# Nanobody variants against a Pseudomonadota polyketide cyclase family protein

An arginine on one of the target's helices stood out in this site, touched at once by a tryptophan, a phenylalanine and a tyrosine of the starting nanobody (VHH). The target was a polyketide cyclase / dehydrase and lipid transport protein from Pseudomonadota. All structures and outcomes here were computed, and none was tested by experiment.

Target sequence: MSPRVHASHRIVVDAPVDKAFMFFTPAGEEWWVDGWKPAYVYPPDGRTESGMVFTTGEGDALTIWSLIDFDLEAHWSRYSRCTPASRTSIVDVRCVALDDSRTAVCVSYTVTALNAAGKAALKDFEGERFAAMIDDWADKIGKCRERLLAASIR

Starting binder: QVQLQESGGGLVQPGGSLRLSCAASGFLLRYVGMSWVRQAPGEGREWVSSISGKSGKTFYAKSVKGRFTIARDNVKNTLYLLMDSLKSDDTAVYYCAKWNTKDFDRYDSWGQGTQVTVSS

Computed backbone of the complex, before any changes:
């Protein structure tokens, strides 16, 4: 069995592309991701920039994030998401304007297992289950749309 | 506080039907993704079915698609799994579980489980 899987899914977000792209940063996700509590390592104020490092979770769920690439012009970002007790992932977010008020967002995970627990988790990133999680993100963002559009996400 | 209570399990013959229930408290099901997950003795957990949050889209493992139906009643705040055409391979403890926003392999809360046994 391969220790690696790739999953990708596309959603539509009702926001202009420049705004929508910022929804998928650690600061932006504080608005719509339940229980999202990033601990910013660098920069300490949590400003989103290439090279940024933050952590989430505790114990076996402790996850170390690095923002490897953050391209405001191309509306593309890449994160390293490492849960040392389980797996490590590359997360890609790519945004494309559909029109002045809507954005297509493609979210991709490439997940590599580090141990038996990670191998078990790889099954959860396949097929319809990954798509269901990403589709639910669109719903959560939609519930916060007015506040997200008004926010100055840095 | 979040609590999940499964019920409706039991002994059934092959080809039979059961309806599992999961009573939720501490949150509203209509805003939250939920899954049914089962575990046979000596086996790891196996995902069975999911329903997403507000949109209510449903998903099924290949082993149960066409035989099982996930549903929710937002008034009673109860999740259901309707199981038809049961097979011996469906024997397991069935759990309902509340999704984590960022990881569908991590669940924020679990129920205690209900035993389903398919045997002649």
């Amino acid at each position: 069995m391969s220790p690696r899987v790739h999953a990708s899914h596309r959603i539509v977000v009702d926001a202009p592309v420049d705004k929508a792209f910022m929804f998928f940063t650690p600061a932006g996700e504080e608005w719509w991701v339940d229980g999202w509590k990033p601990a910013y390592v660098y920069p300490p104020d949590g400003r989103t920039e290439s090279g940024m490092v933050f952590t989430t979770g505790e114990g076996d769920a402790l996850t170390i994030w690095s923002l490897i690439d953050f391209d405001l012009e191309a509306h593309w970002s890449r994160y390293s998401r490492c849960t040392p007790a389980s797996r490590t992932s590359i997360v890609d977010v790519r945004c494309v304007a559909l029109d002045d008020s809507r954005t297509a967002v493609c979210v991709s995970y490439t997940v590599t297992a580090l141990n038996a627990a990670g191998k078990a988790a790889l099954k959860d990133f396949e097929g319809e289950r990954f798509a269901a999680m990403i589709d639910d993100w669109a719903d959560k963002i939609g519930k916060c749309r007015e506040r997200l559009l008004a926010a100055s996400i840095r | 506080q979040v609590q999940l209570q499964e019920s409706g399990g039991g002994l059934v013959q092959p080809g039979g039907s059961l309806r599992l229930s999961c009573a939720a408290s501490g949150f509203l099901l209509r805003y939250v993704g939920m899954s049914w997950v089962r575990q046979a003795p000596g086996e790891g957990r196996e995902w069975v079915s999911s329903i997403s949050g507000k949109s209510g889209k449903t998903f099924y493992a290949k082993s149960v698609k066409g035989r099982f139906t996930i549903a929710r009643d937002n008034v009673k705040n109860t999740l259901y799994l309707l199981m038809d055409s049961l097979k011996s391979d469906d024997t397991a403890v069935y759990y309902c579980a509340k999704w984590n926003t960022k990881d569908f392999d991590r669940y924020d809360s679990w129920g205690q489980g209900t035993q389903v046994t398919v045997s002649s």

Numbering runs sequentially along each chain and follows no antibody scheme. At the start, the binder's CDR2 lay along the helical stretch bearing target E128, R129, D135, D136 and D139. CDR3 reached from there to target E29, R81 and R87.

Design 1. The binder bearing F104→P in CDR3 was predicted to engage the target more tightly than the starting design. The phenylalanine had rested against target D124, F125, R129, F130 and M133. Proline kept D124, F125, M133 and the backbone hydrogen bond to R129, while binder K102 lost contact with target W137. The contacts did not explain the gain, though proline may have stiffened the loop in a suitable shape. The swap was carried forward.

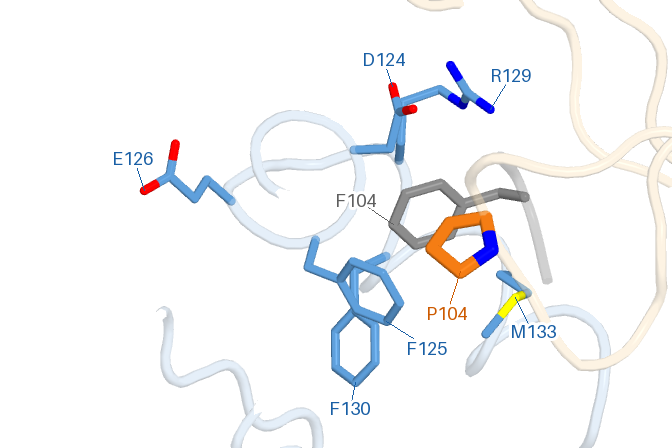
F104→P beside target F125, R129 and M133, with the old side chain gray, the new one orange and target residues blue. Only one of the repeated predictions is pictured each time, with dashes for its possible hydrogen bonds; only those that persist from model to model count as bonds in the text.

Design 2. With G53→R in CDR2, the binder was expected to bind much as before. The glycine's backbone hydrogen bond to target D136 gave way to packing against D136 and D139. The arginine also came near the like charge of target K143, which lost its contact with binder Y31. Gains and losses probably cancelled, and G53 stayed.

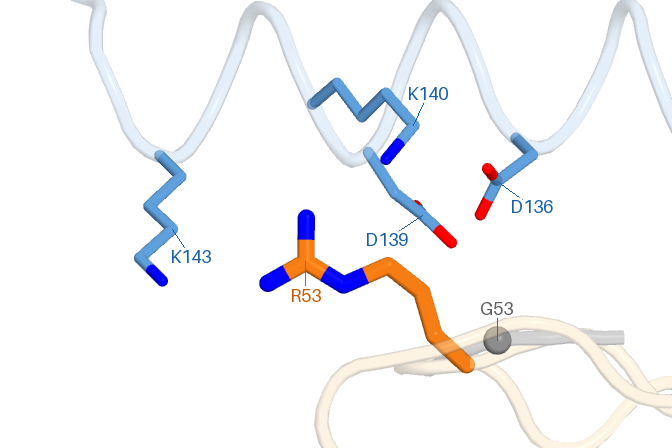
G53→R with target D136, D139 and K143.

Design 3. The V32→N and S52→T swaps greatly enhanced predicted affinity. Neither old residue had touched the target steadily. In CDR1, N32 only grazed target D34 and K140, while in CDR2, T52 settled against target D136. Binder S55 gained a hydrogen bond to target D139, and binder W47 met target E128. The pair may have seated the binder better along the helix, though neither swap was tested alone. Both were kept.

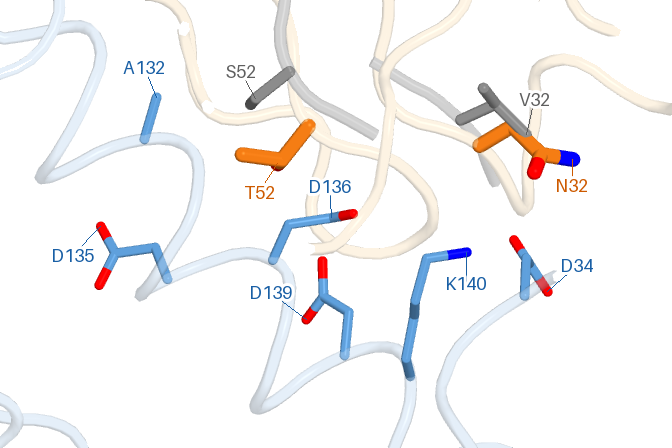
V32→N and S52→T with target D34, D136, D139 and K140.

Design 4. Once the binder acquired T101→K and Y107→D in CDR3, the modelled complex was far less stable than with the best design so far. T101 had touched target V33 and K140 and made a backbone hydrogen bond to W137, whereas lysine merely brushed D34. Aspartate lost the tyrosine's hydrogen bond to target R129, perhaps being too short to use its favorable charge. The salt bridge from binder D103 to target R87 also broke. Both swaps were dropped.

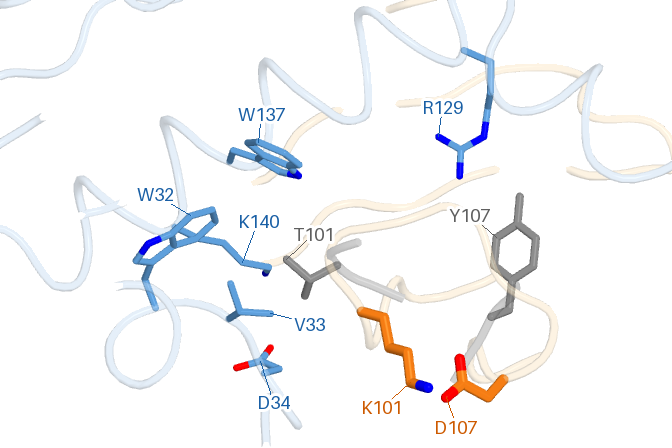
T101→K and Y107→D with target V33, R129, W137 and K140.

Design 5. The binder bearing K57→Y in CDR2 was predicted to engage the target less tightly than the best design so far. A salt bridge with target D135 was traded for a hydrogen bond to E128, and binder S55 lost its bond to target D139. A positive side chain apparently suited this acidic stretch better, so K57 remained.

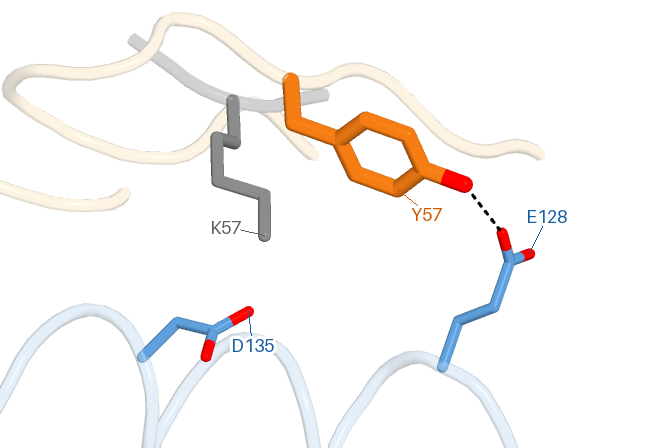
K57→Y with target E128 and D135.

Design 6. With T101→S and R106→K in CDR3, the binder was expected to bind about as before. Serine preserved the backbone hydrogen bond to target W137 but gave up the packing on V33 and K140. R106 had leaned on target A61, close to the positive R87, and lysine scarcely reached either. The lost packing may have mattered little, or been offset by less repulsion. Neither swap was adopted.

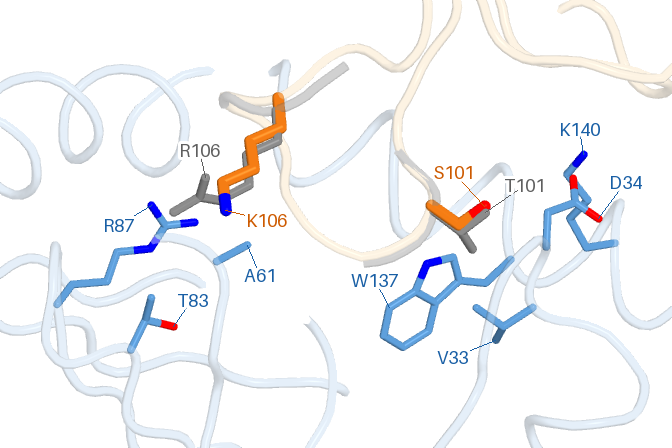
T101→S and R106→K with target V33, A61, R87 and W137.

Design 7. The K102→G and P104→Y swaps in CDR3 sharply reduced computed affinity. K102 had laid its long chain against target V33, W36 and W65 and paired its charge with E29. Glycine, with no side chain, made only glancing contacts. Tyrosine reached target Y109, M133 and W137 but lacked proline's backbone hydrogen bond to R129. Either change could have unseated the loop, and both were discarded.

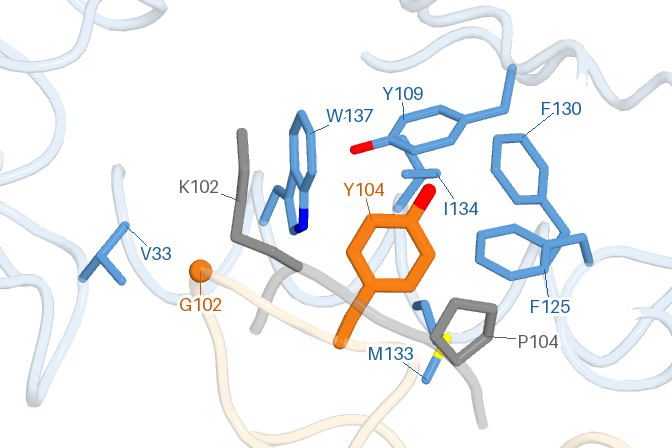
K102→G and P104→Y near target V33, Y109, M133 and W137, with the old binder laid onto the new pose.

Design 8. When the binder took on F59→I in CDR2 and P104→Y, the modelled complex became much less stable. Position 59 shifted from target E128 and A132 to E128 and R129. Tyrosine touched target F130 and M133, again losing D124, F125 and the backbone bond to R129. Two large losses sharing this tyrosine cast suspicion on it, although it was never isolated. Design 3 remained the best design so far.

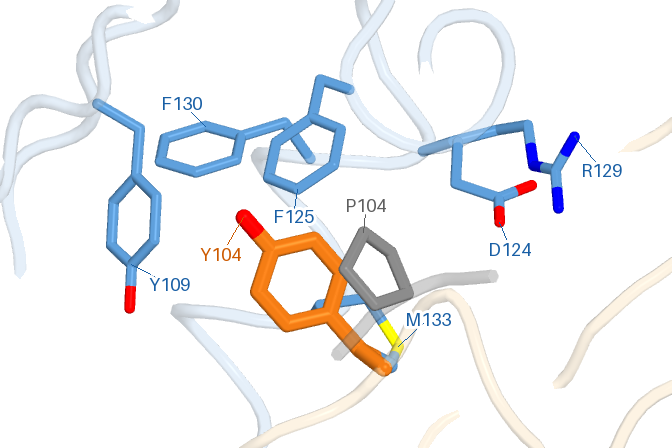
P104→Y with target F125, R129, F130 and M133.

Design 9. The binder bearing W99→E and R106→K in CDR3 was predicted to hold the target less tightly. The tryptophan had spread over target R129, A132, M133 and D136, while glutamate offered only a salt bridge to R129. Binder W47 also came away from target E128 and R129. K106 kept the arginine's neighbors, so the change at 99 seemed the likelier cause. Neither swap was retained.

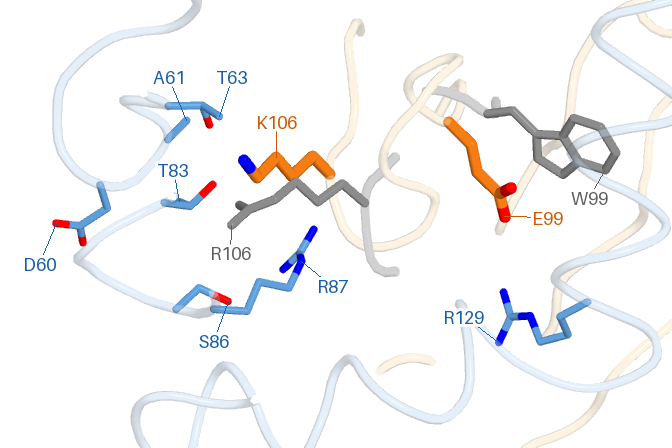
W99→E and R106→K with target A61, R87 and R129.

Design 10. With T52→R in CDR2 and D103→P in CDR3, the binder was expected to bind far less avidly. It could not be placed reliably on the target, so its new contacts were unknown. Proline removed the charge that had paired with target R81 and R87, and arginine may have been too bulky where threonine had met target D136. Both swaps were set aside.

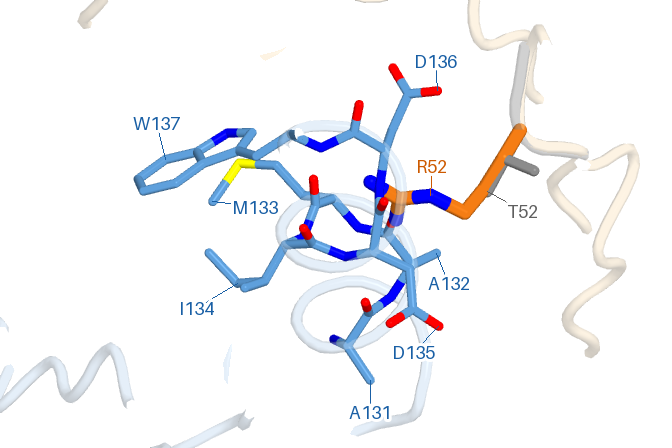
T52→R near target A132, D135 and D136, with the variant laid onto the earlier design's pose.

Design 11. The swaps S35→F in CDR1 and D105→R in CDR3 greatly reduced predicted affinity. Position 35 only skimmed target R129 with either side chain. R105 still lay against target A121 and D124, but the aspartate's salt bridge with R87 was gone. The charge reversal was a plausible cause, although the bulky phenylalanine could also have disturbed the binder's own loops. The pair was dropped.

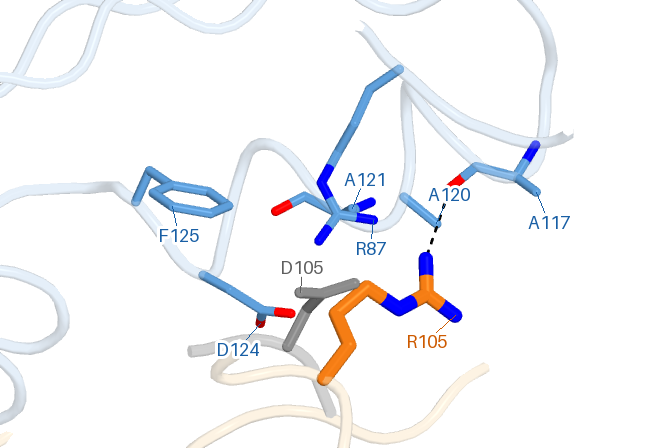
D105→R with target R87, A121 and D124.

Design 12. After the binder acquired Y31→D in CDR1 and R106→K, the computed complex was about as stable as before. Aspartate maintained the contact with target K143 and added a salt bridge to it. Lysine lost target A61 while staying near the like charge of R87. The new ion pair may have been worth little in competition with water. The best design so far was unchanged.

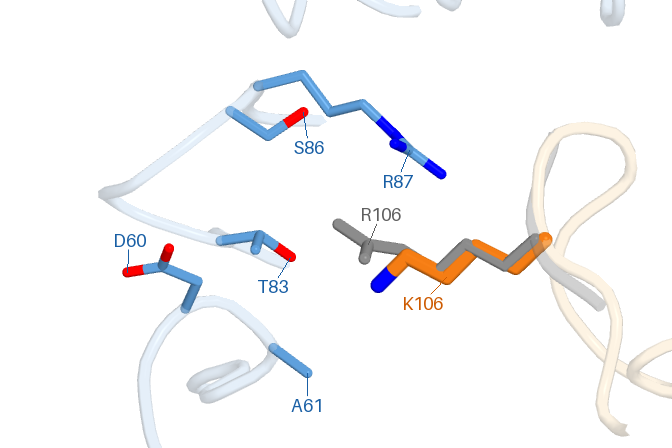
R106→K with target A61, T83 and R87.

Design 13. The binder bearing K54→R in CDR2 and W99→D in CDR3 was predicted to engage the target more tightly than the best design so far. Arginine kept the lysine's contacts with target D139 and added a hydrogen bond to the backbone of G142. Aspartate surrendered the tryptophan's broad packing and hardly reached target R129. Meanwhile, binder G33 gained a backbone hydrogen bond to target D136, and binder T52 met target D135 and bonded to D139. A smaller residue at 99 may have let CDR1 and CDR2 close on the helix, but the two swaps' shares could not be separated. Both were carried forward.

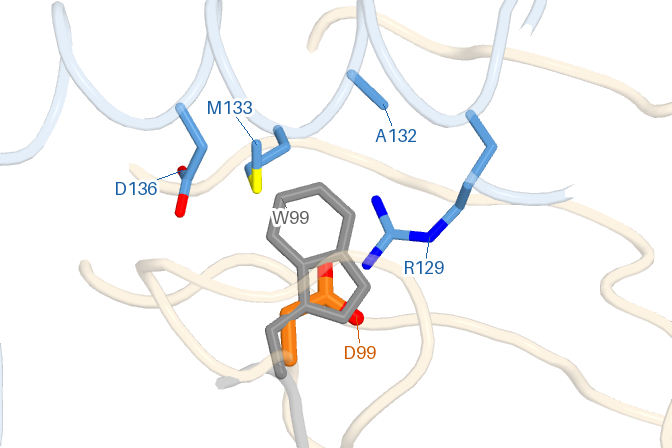
W99→D with target R129, A132, M133 and D136.

Design 14. With T101→P, the binder was expected to bind about as well as design 13. Proline retained target V33 and the backbone hydrogen bond to W137 but lost K140, and binder K98 lost its salt bridge with target D34. As with serine, the backbone bond seemed to matter more than the exact side chain. T101 stayed.

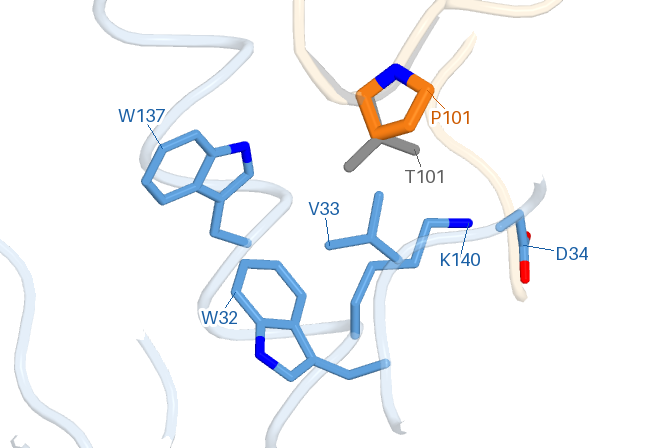
T101→P with target V33, D34, W137 and K140.

Design 15. The Y31→D swap, on its own, was roughly neutral for predicted affinity. Aspartate held the tyrosine's contacts with target K140 and K143 and again formed a salt bridge with K143. Binder R54, however, lost its packing on target D139 and its bond to G142, possibly offsetting any benefit. Y31 was left in place.

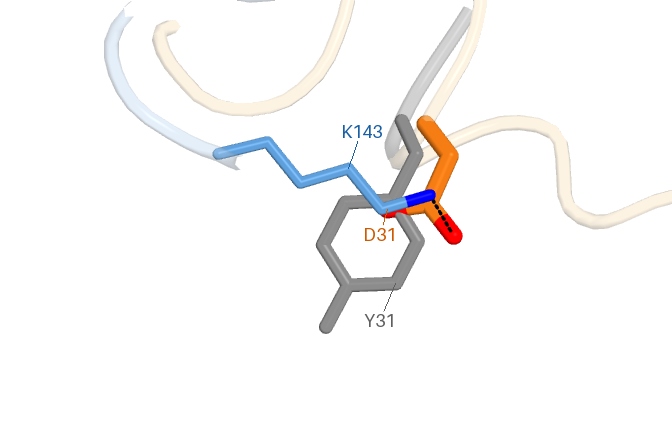
Y31→D with target K143.

Design 16. Once the binder carried S50→R in CDR2 and D99→N in CDR3, the modelled complex was far less stable. Serine had lightly touched target R129 and A132, whereas arginine put a positive charge beside R129. Asparagine removed a negative charge from the same area and made no lasting contact. Binder G33 and R45 lost their backbone hydrogen bonds to target D136 and K123, respectively. Repulsion around target R129 probably contributed, and neither swap was kept.

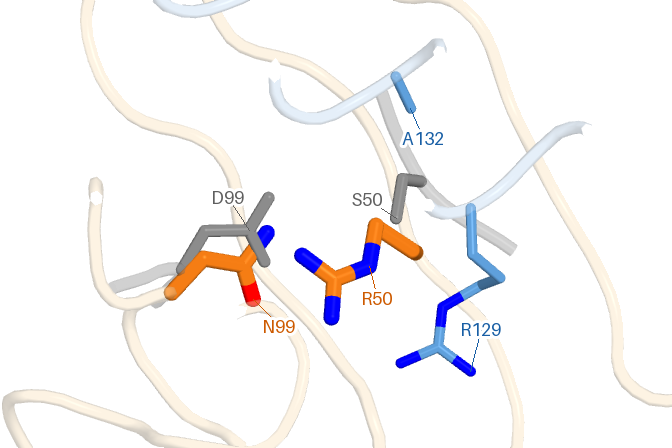
S50→R and D99→N with target R129 and A132.

The best design overall was design 13, which carried V32→N, S52→T, K54→R, W99→D and F104→P. It was predicted to bind far better than the start, with a confidently modelled interface.

Final binder: QVQLQESGGGLVQPGGSLRLSCAASGFLLRYNGMSWVRQAPGEGREWVSSITGRSGKTFYAKSVKGRFTIARDNVKNTLYLLMDSLKSDDTAVYYCAKDNTKDPDRYDSWGQGTQVTVSS

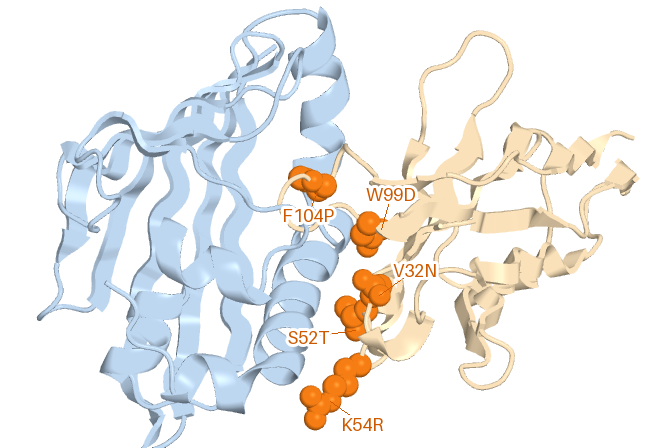
The whole final complex, with the target pale blue, the binder pale orange and side chains that differ from the start as orange spheres.

The predictions favored a CDR3 whose charges complemented the target's. Binder K102 reached target E29 along a hydrophobic surface, and binder D103 and D105 supplied negative charge at the target's R81 and R87 patch. Proline was preferred at binder position 104, against target F125 and M133, and binder Y107 supplied a hydrogen bond to target R129. Binder position 101 accepted threonine, serine or proline, all of which preserved the backbone bond to target W137.

Along the target's acidic helix, the predictions favored a binder with compact T52 and hydrogen-bonding S55, positive R54 and K57, and aromatic F59, accompanied by N32 and D99. Several of these preferences rested on paired swaps or on contacts alone. An added salt bridge to target K143 brought no net gain. The changes to avoid, on these predictions, were those that stripped or reversed the binder's paired charges, put lysine at 101 or tyrosine at 104, or set a positive side chain next to target R129.